# Designing a minibinder against a bacterial DUF861 domain-containing protein

Our target is a DUF861 domain-containing protein from bacteria.

Here is its sequence: MRATRDELPILFGAEPATVRGADWEGLRAMIVSLPAGTDLAPVLKGLPNDLCPCPHWGYVLKGRIRVTYAEGEEILRAGDLFYLPPGHTPLVEEDVEFVEFSRPAEHQAVLDVVERNVAAAGAA

And here is the binder we start from: QKKELRKVILGFRFAILVLKQAKKNAPDAKIYKEYYKKYLKRSKKLKKQLKKEIKKNGGNKALKKLYKILEKILKEIKKKEKKIKKEEKKEKQ

Every structure and outcome that follows is a computer's prediction about the interface, and none has been measured in a lab.

## The face of the binder's first helix

We begin with two replacements in the binder, leucine 10 to alanine and glutamine 21 to tyrosine. Leu10 rests against the target's Glu115, Val118 and Ala119, while Gln21 hydrogen-bonds to the backbone of the target's Asp39. Against the starting sequence, our first working design, this pair is predicted to lose heavily on binding. The binder no longer settles into any reliable position. Perhaps alanine cannot reach the target's helix, or tyrosine cannot reproduce the hydrogen bond; this step doesn't separate the two.

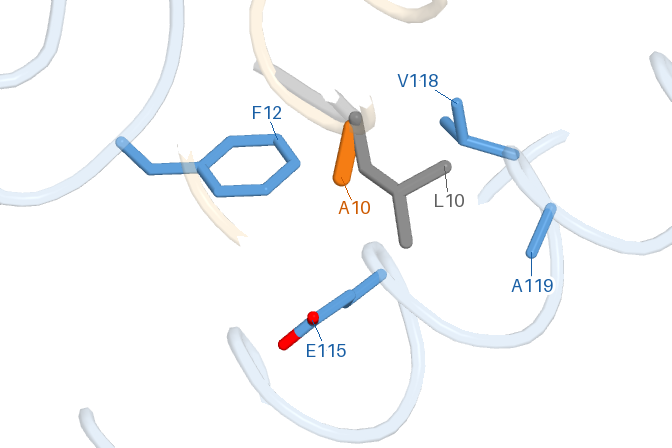
Leucine 10 to alanine, with the old side chain in gray, the new one in orange, and the target's Phe12, Glu115, Val118 and Ala119 in blue. Dashes in these pictures mark polar contacts in a single prediction; the text goes by what most predictions agree on, which may be fewer bonds.

Next come phenylalanine 14 to valine and lysine 20 to tyrosine. The binder's Phe14 sits among the target's Phe12, Ala17, Leu40 and Val118, whereas its Lys20 has no lasting partner. If these replacements are introduced, binding is expected to weaken sharply. Again the prediction cannot place the binder with confidence. Valine is short and a poorer helix former, so it may leave that hydrophobic pocket unfilled. We keep the starting design.

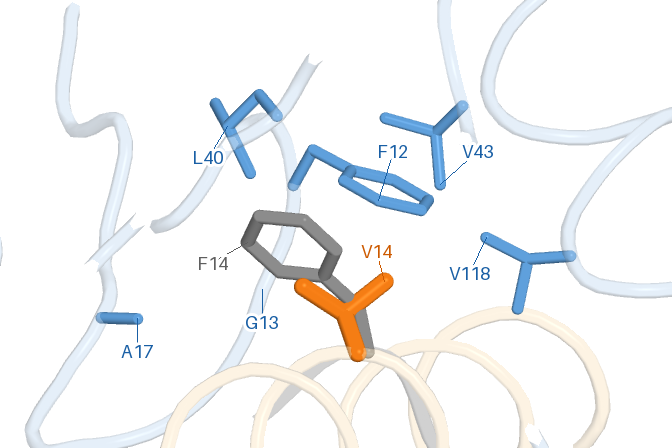
Phenylalanine 14 to valine, among the target's Phe12, Ala17, Leu40 and Val118.

Now we move to the end of the helix and the loop beyond it, with asparagine 25 to valine and alanine 26 to asparagine. Asn25 hydrogen-bonds to the backbone of the target's Gly37, and Ala26 touches the target's Ala36. With this pair included, the binder is predicted to outbind the working design, so we carry both forward. Val25 lies against Gly37 without the hydrogen bond, and Asn26 lets go of the target. Elsewhere, the binder's Leu10 picks up the target's Phe12 and its Ala22 meets the target's Pro35, while its Ile31 leaves the target's Pro16. The helix may be seating more snugly, though we can't credit either replacement alone.

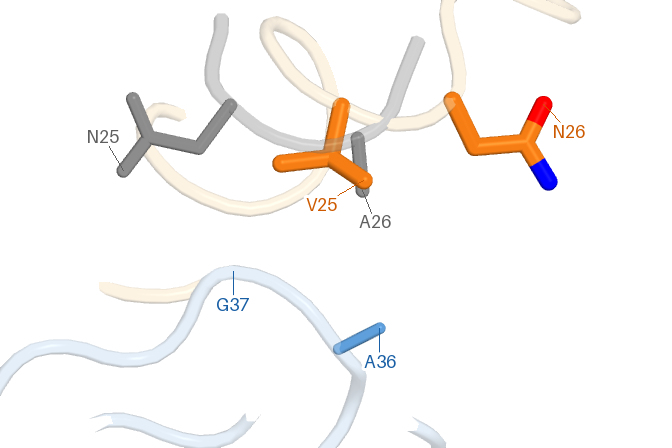
Asparagine 25 to valine and alanine 26 to asparagine, beside the target's Ala36 and Gly37.

From this new working design, we try phenylalanine 14 to alanine and alanine 22 to leucine. Phe14 occupies its hydrophobic pocket, and Ala22 has that fresh contact with the target's Pro35. Against the working design, the pair loses on predicted binding by a wide margin. Leu22 still meets Pro35, but Ala14 keeps only the target's Phe12 and Val118, giving up Ala17 and Leu40. The missing ring is a likely cause, although the bulkier leucine may contribute.

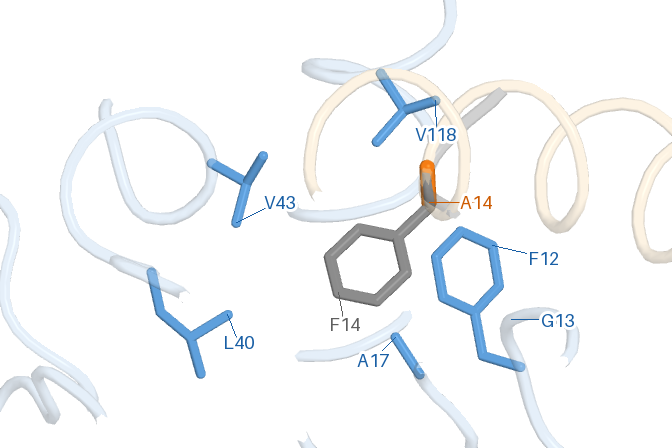
Phenylalanine 14 to alanine, with the target's Phe12, Ala17, Leu40 and Val118.

## The target's loops and the pocket beside them

The next step combines alanine 15 to aspartate with alanine 22 to serine. These binder alanines touch the target's Ala14 and Pro35, respectively. If we introduce both replacements, modelled binding becomes much weaker. Asp15 stays against Ala14, and Ser22 trades Pro35 for a hydrogen bond to the backbone of the target's Ala36. The whole binder shifts, and its Leu10, Leu19 and Tyr35 lose their hold on the target's Phe12, Pro16 and Glu15, although new contacts appear elsewhere. Polar groups pay a price for leaving water, and these snug sites probably don't repay it.

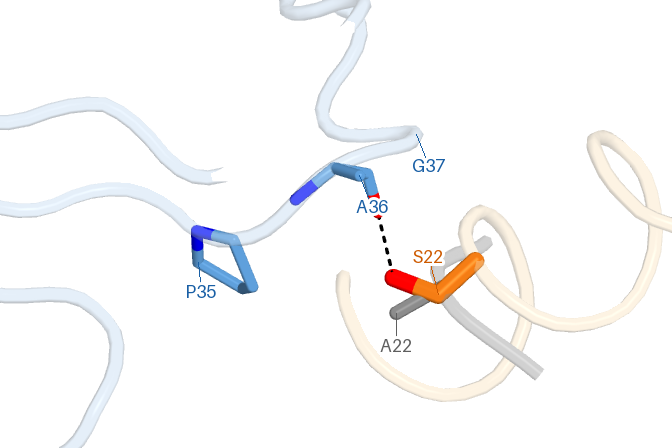
Alanine 22 to serine, next to the target's Pro35, Ala36 and Gly37.

What about alanine 15 to tyrosine, together with tyrosine 35 to asparagine? Ala15 faces the target's Ala14, and Tyr35, on the binder's second helix, leans on the target's Glu15 and Pro16. As long as these are included, the binder is expected to fall far short of the working design. Tyr15 reaches over to the target's Pro16 and Pro35, while Asn35 merely grazes the target's Ala36 and Asp95. The binder shifts again, and a new salt bridge from its Lys38 to Asp95 doesn't rescue it. Adding a ring in one place and removing one in another plausibly spoils the fit around Pro16.

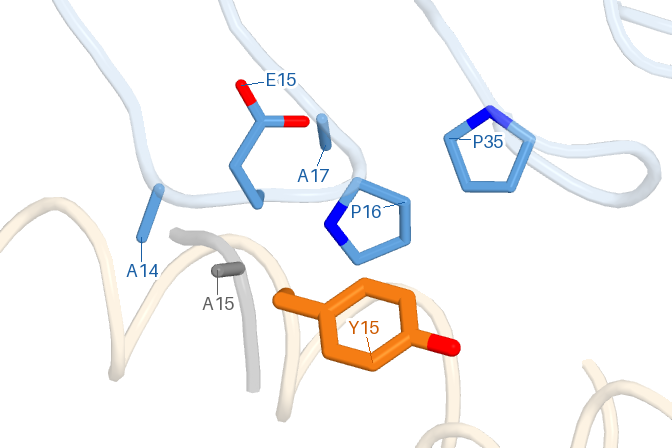
Alanine 15 to tyrosine, near the target's Ala14, Glu15, Pro16 and Pro35.

Now take phenylalanine 14 to serine and valine 25 to serine. The binder's ring sits in the pocket, and its valine lies against the target's Gly37. Set against the working design, this version is predicted to lose badly. Ser14 retains the target's Phe12 and Val118 but misses Ala17 and Leu40, just as alanine did, and Ser25 only skims the target's Ala36 and Gly37. Small polar side chains presumably cover too little of these surfaces.

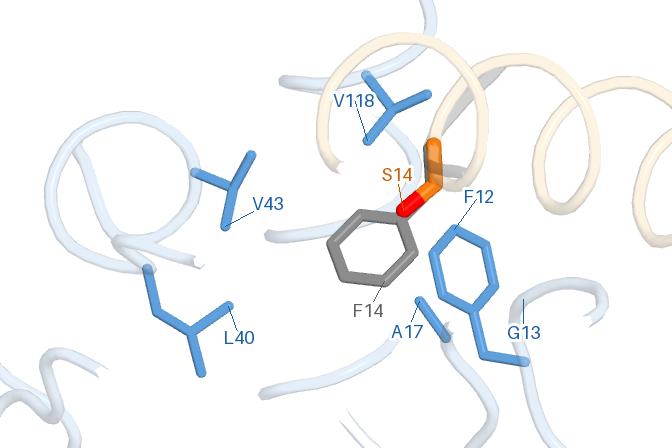
Phenylalanine 14 to serine, surrounded by the target's Phe12, Ala17, Leu40 and Val118.

Our next replacements are arginine 13 to alanine and tyrosine 39 to leucine. Arg13 touches the target's Val118 and hydrogen-bonds to the backbone of its Ala119; Tyr39 bonds to the backbone of the target's Glu15. If both go in, binding is predicted to improve, and this becomes the working design. Yet both hydrogen bonds are gone. Ala13 just brushes Val118, and Leu39 hardly reaches the target's Ala14 and Glu15. The contacts don't explain the gain. One possibility is that alanine and leucine, both good helix formers, steady the binder, and that the lost bonds were worth little in competition with water.

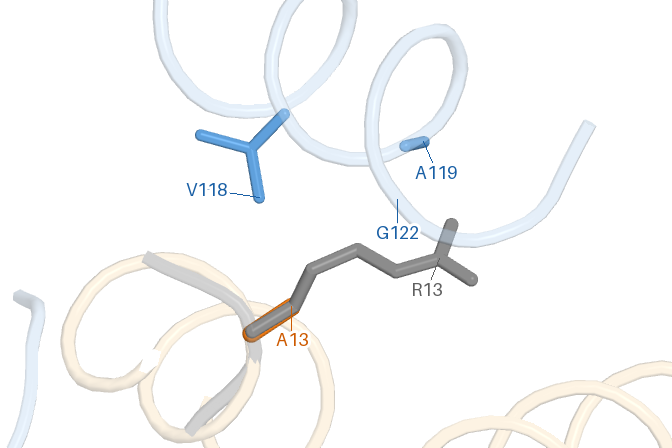
Arginine 13 to alanine, opposite the target's Val118, Ala119 and Gly122.

On that background we try alanine 22 to tryptophan and glutamate 76 to aspartate. Ala22 touches the target's Pro35, while Glu76, on the binder's third helix, has no stable contact. Compared with the working design, the pair suffers a large loss in computed binding. Trp22 spans the target's Pro16 and Pro35, and the third helix now reaches the target's Ala119 and Gly122, but the binder's Leu10 comes off the target's Phe12. Asp76 stays uninvolved, so I suspect the tryptophan disturbs how the first helix sits. Notice that extra contacts needn't make a better design.

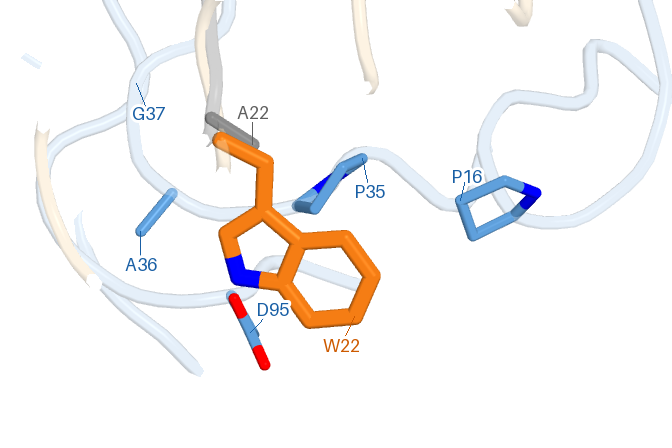
Alanine 22 to tryptophan, with the target's Pro16, Pro35, Ala36 and Gly37.

We stay at that position for alanine 22 to glutamine, paired with lysine 45 to isoleucine. Ala22 again starts against the target's Pro35, and the binder's Lys45 is outside the interface. With these included, the binder is predicted to underperform the working design severely. Gln22 exchanges Pro35 for the target's Ala36, and Ile45 finds no partner. The binder's Lys72 gains backbone hydrogen bonds to the target's Gly122 and Ala124, to no avail. Leucine, serine, tryptophan and glutamine together suggest that position 22 suits something both small and nonpolar, though each came with another replacement.

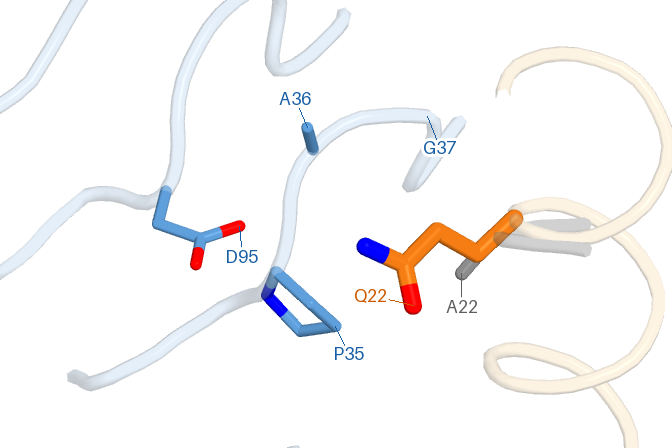
Alanine 22 to glutamine, beside the target's Pro35, Ala36, Gly37 and Asp95.

Next are phenylalanine 14 to methionine and glutamine 21 to threonine. Phe14 fills the pocket, and Gln21 holds the backbone of the target's Asp39. If we make these replacements, binding is expected to weaken greatly. Met14 keeps the target's Phe12 and Val118 and finds Val43, but it too misses Ala17 and Leu40. Thr21 touches the target's Gly37 and makes no bond to Asp39. A flexible hydrophobic chain may be a poor substitute for a flat ring, though the lost hydrogen bond could matter as well.

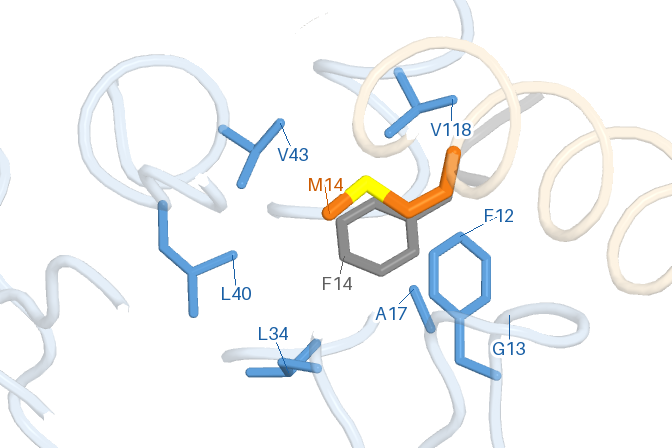
Phenylalanine 14 to methionine, among the target's Phe12, Ala17, Leu40, Val43 and Val118.

## The binder's ends and the rim of the interface

This step brings glutamine 1 to asparagine and glutamate 91 to glutamine. They lie at opposite ends of the binder's sequence, and neither has a regular partner on the target. Against the working design, the pair wins on predicted binding, and we keep both. Neither new residue engages the target, so the contacts offer no explanation. Removing a negative charge might have an indirect effect, but that is a guess.

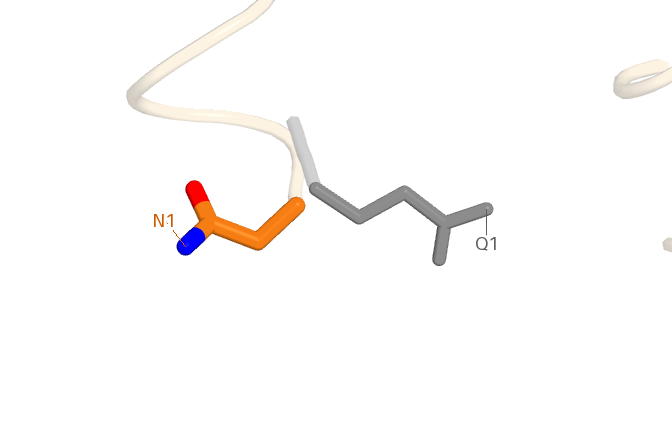
Glutamine 1 to asparagine, with no target residue near enough to be drawn.

Then we have arginine 6 to leucine and arginine 42 to tyrosine. The binder's Arg6 forms a salt bridge with the target's Glu115, and its Arg42 lightly touches the target's Ala14. As long as this pair is present, the binder is expected to underperform the working design. Neither new side chain holds on to the target, although the binder's Lys7 moves against Glu115. The likeliest cost is the salt bridge, which uncharged leucine cannot make. Both arginines stay.

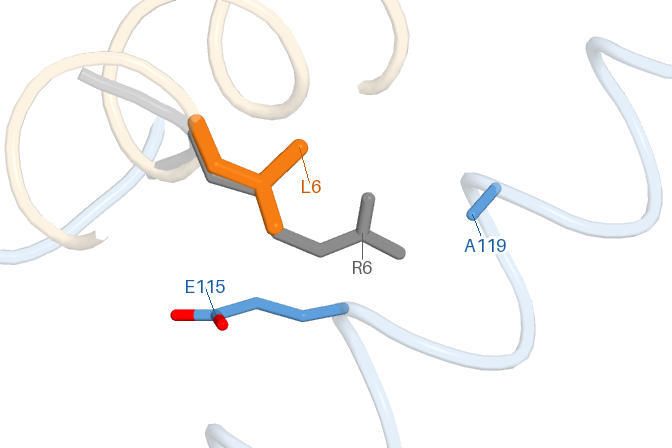
Arginine 6 to leucine, facing the target's Glu115 and Ala119.

One position along, we try lysine 7 to arginine, with isoleucine 69 to valine. Lys7 has only glancing contact with the target's Leu11, Phe12, Gln108 and Glu115, and the binder's Ile69 has nothing lasting. Against the working design, the prediction is a tie on binding. Val69 stays clear, while Arg7 settles against the target's Phe12 and the binder's Leu10 loses that same ring. One contact may simply offset the other, and the working design stands.

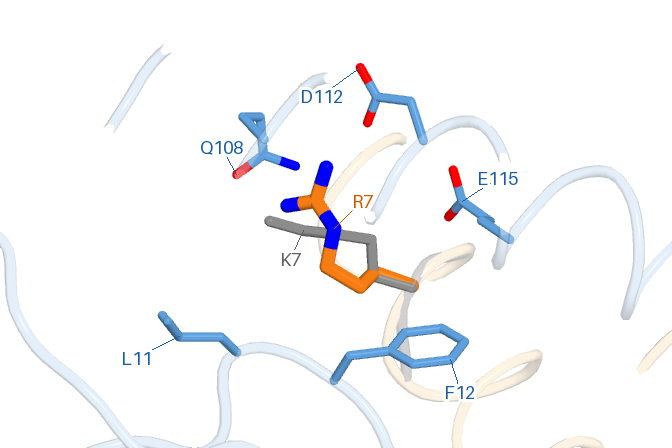
Lysine 7 to arginine, near the target's Leu11, Phe12, Gln108, Asp112 and Glu115.

Now lysine 7 to arginine comes with leucine 17 to methionine. Lys7 starts with those same loose contacts, and Leu17 just grazes the target's Val43. If these are introduced, modelled binding stays about the same. Arg7 meets the target's Phe12 and forms a salt bridge with its Asp112, and Met17 sits more firmly on Val43, but the binder's Leu10 again loses Phe12. Holding long, flexible side chains in place may cost about as much as these contacts return. We adopt neither.

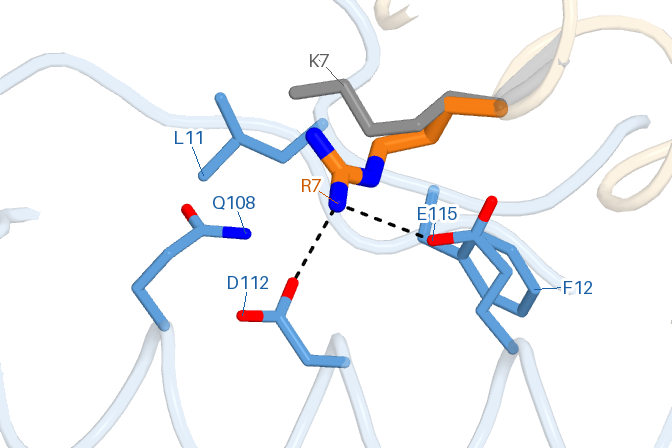
Lysine 7 to arginine, shown with the target's Phe12, Asp112 and their neighbours.

Lysine 7 to arginine is next paired with lysine 30 to alanine. Lys7 skims the rim, while Lys30, on the binder's second helix, makes no sustained contact. With these included, the binder is predicted to track the working design closely, so nothing carries forward. Ala30 has no partner, and Arg7 touches the target's Phe12, this time without displacing the binder's Leu10. A trade between them therefore can't be the whole story; the arginine's contact probably adds little.

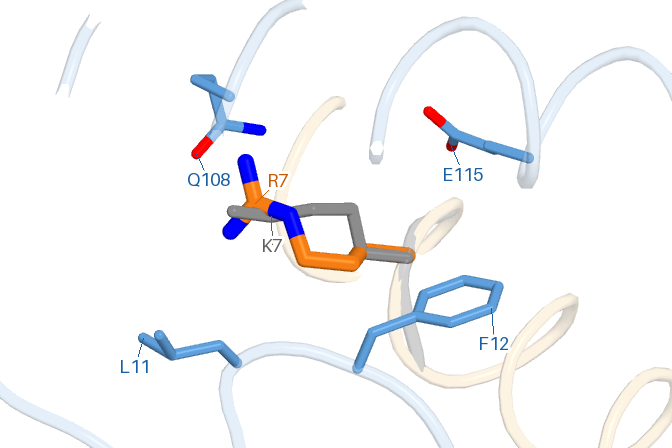
Lysine 7 to arginine, alongside the target's Leu11, Phe12, Gln108 and Glu115.

Suppose we combine lysine 7 to arginine with glutamate 34 to arginine. Lys7 is still loosely placed near the target's Phe12, and the binder's Glu34 has no regular partner. Against the working design, this pair comes out roughly level in computed binding and is left behind. Arg7 takes the Phe12 contact from the binder's Leu10, and Arg34 stays off the target. Even a charge reversal seems to matter little at that spot on the second helix.

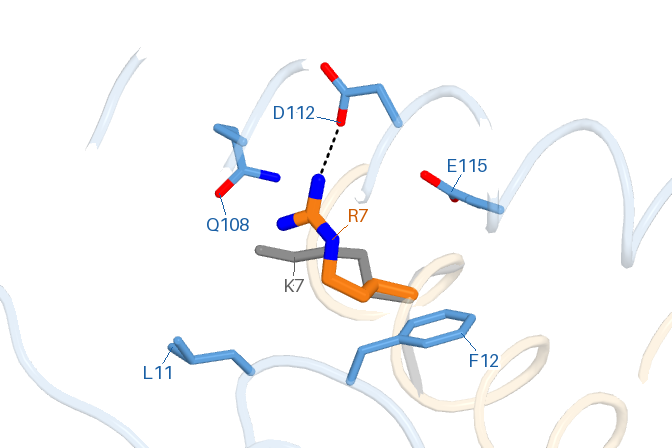
Lysine 7 to arginine, with the target's Phe12, Gln108, Asp112 and Glu115 nearby.

## The middle of the first helix

Consider alanine 13 to proline and alanine 15 to proline. The binder's Ala13 brushes the target's Val118, and its Ala15 rests on the target's Ala14. If both are introduced, binding is predicted to drop steeply. Locally, Pro13 touches Val118 and Pro15 touches the target's Gly13 and Ala14. But further back along the helix, Arg6 no longer nestles against the target's Glu115, and Leu10 loses the target's Phe12 and Ala119. Proline lacks the backbone hydrogen that a helix needs for its internal bonds, so the pair probably distorts the helix that carries most of the interface.

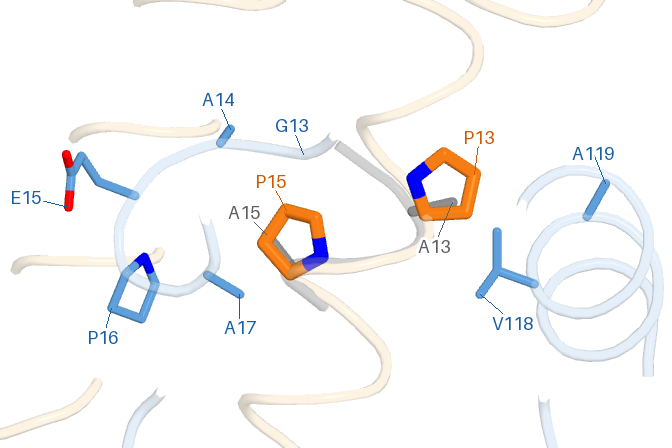
Alanine 13 to proline and alanine 15 to proline, with the target's Gly13, Ala14, Val118 and Ala119.

## The interface as a whole

The best design overall carries asparagine 25 to valine, alanine 26 to asparagine, arginine 13 to alanine, tyrosine 39 to leucine, glutamine 1 to asparagine and glutamate 91 to glutamine. It is predicted to bind far better than the starting design, and its interface is modelled with confidence.

Here is its sequence: NKKELRKVILGFAFAILVLKQAKKVNPDAKIYKEYYKKLLKRSKKLKKQLKKEIKKNGGNKALKKLYKILEKILKEIKKKEKKIKKEEKKQKQ

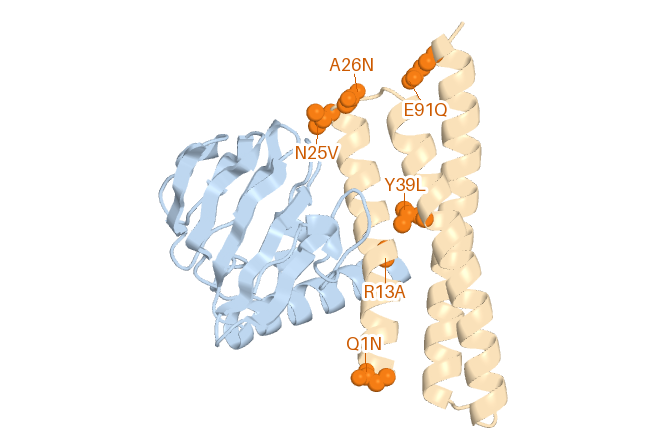
The whole final complex, with the target in pale blue, the binder in pale orange and the side chains that differ from the start as orange spheres.

So what does this target want? The predictions favor an unbroken first helix with a hydrophobic face. At its centre, Phe14 reaches the target's Phe12, Ala17, Leu40 and Val118, and Leu10 covers the target's Phe12, Glu115 and Ala119. The binder's Phe12, Val18, Leu19, Val25 and Tyr35 extend that nonpolar surface over the target's loops. The favored designs also keep a positive side chain at position 6 for the target's Glu115, and a glutamine at 21 for the backbone of the target's Asp39. Where the helix passes the target's Ala14 and Pro35, at binder positions 15 and 22, they keep small, nonpolar alanines.

Because the replacements came in pairs, each preference is an inference. Still, the predictions tolerate change at binder positions 7, 17, 30, 34 and 69, and they can do without the hydrogen bonds from 13 and 39. What they advise against is giving up the ring at 14, putting bulk or polarity at 15 or 22, removing the salt bridge at 6, and placing prolines in the middle of the binding helix.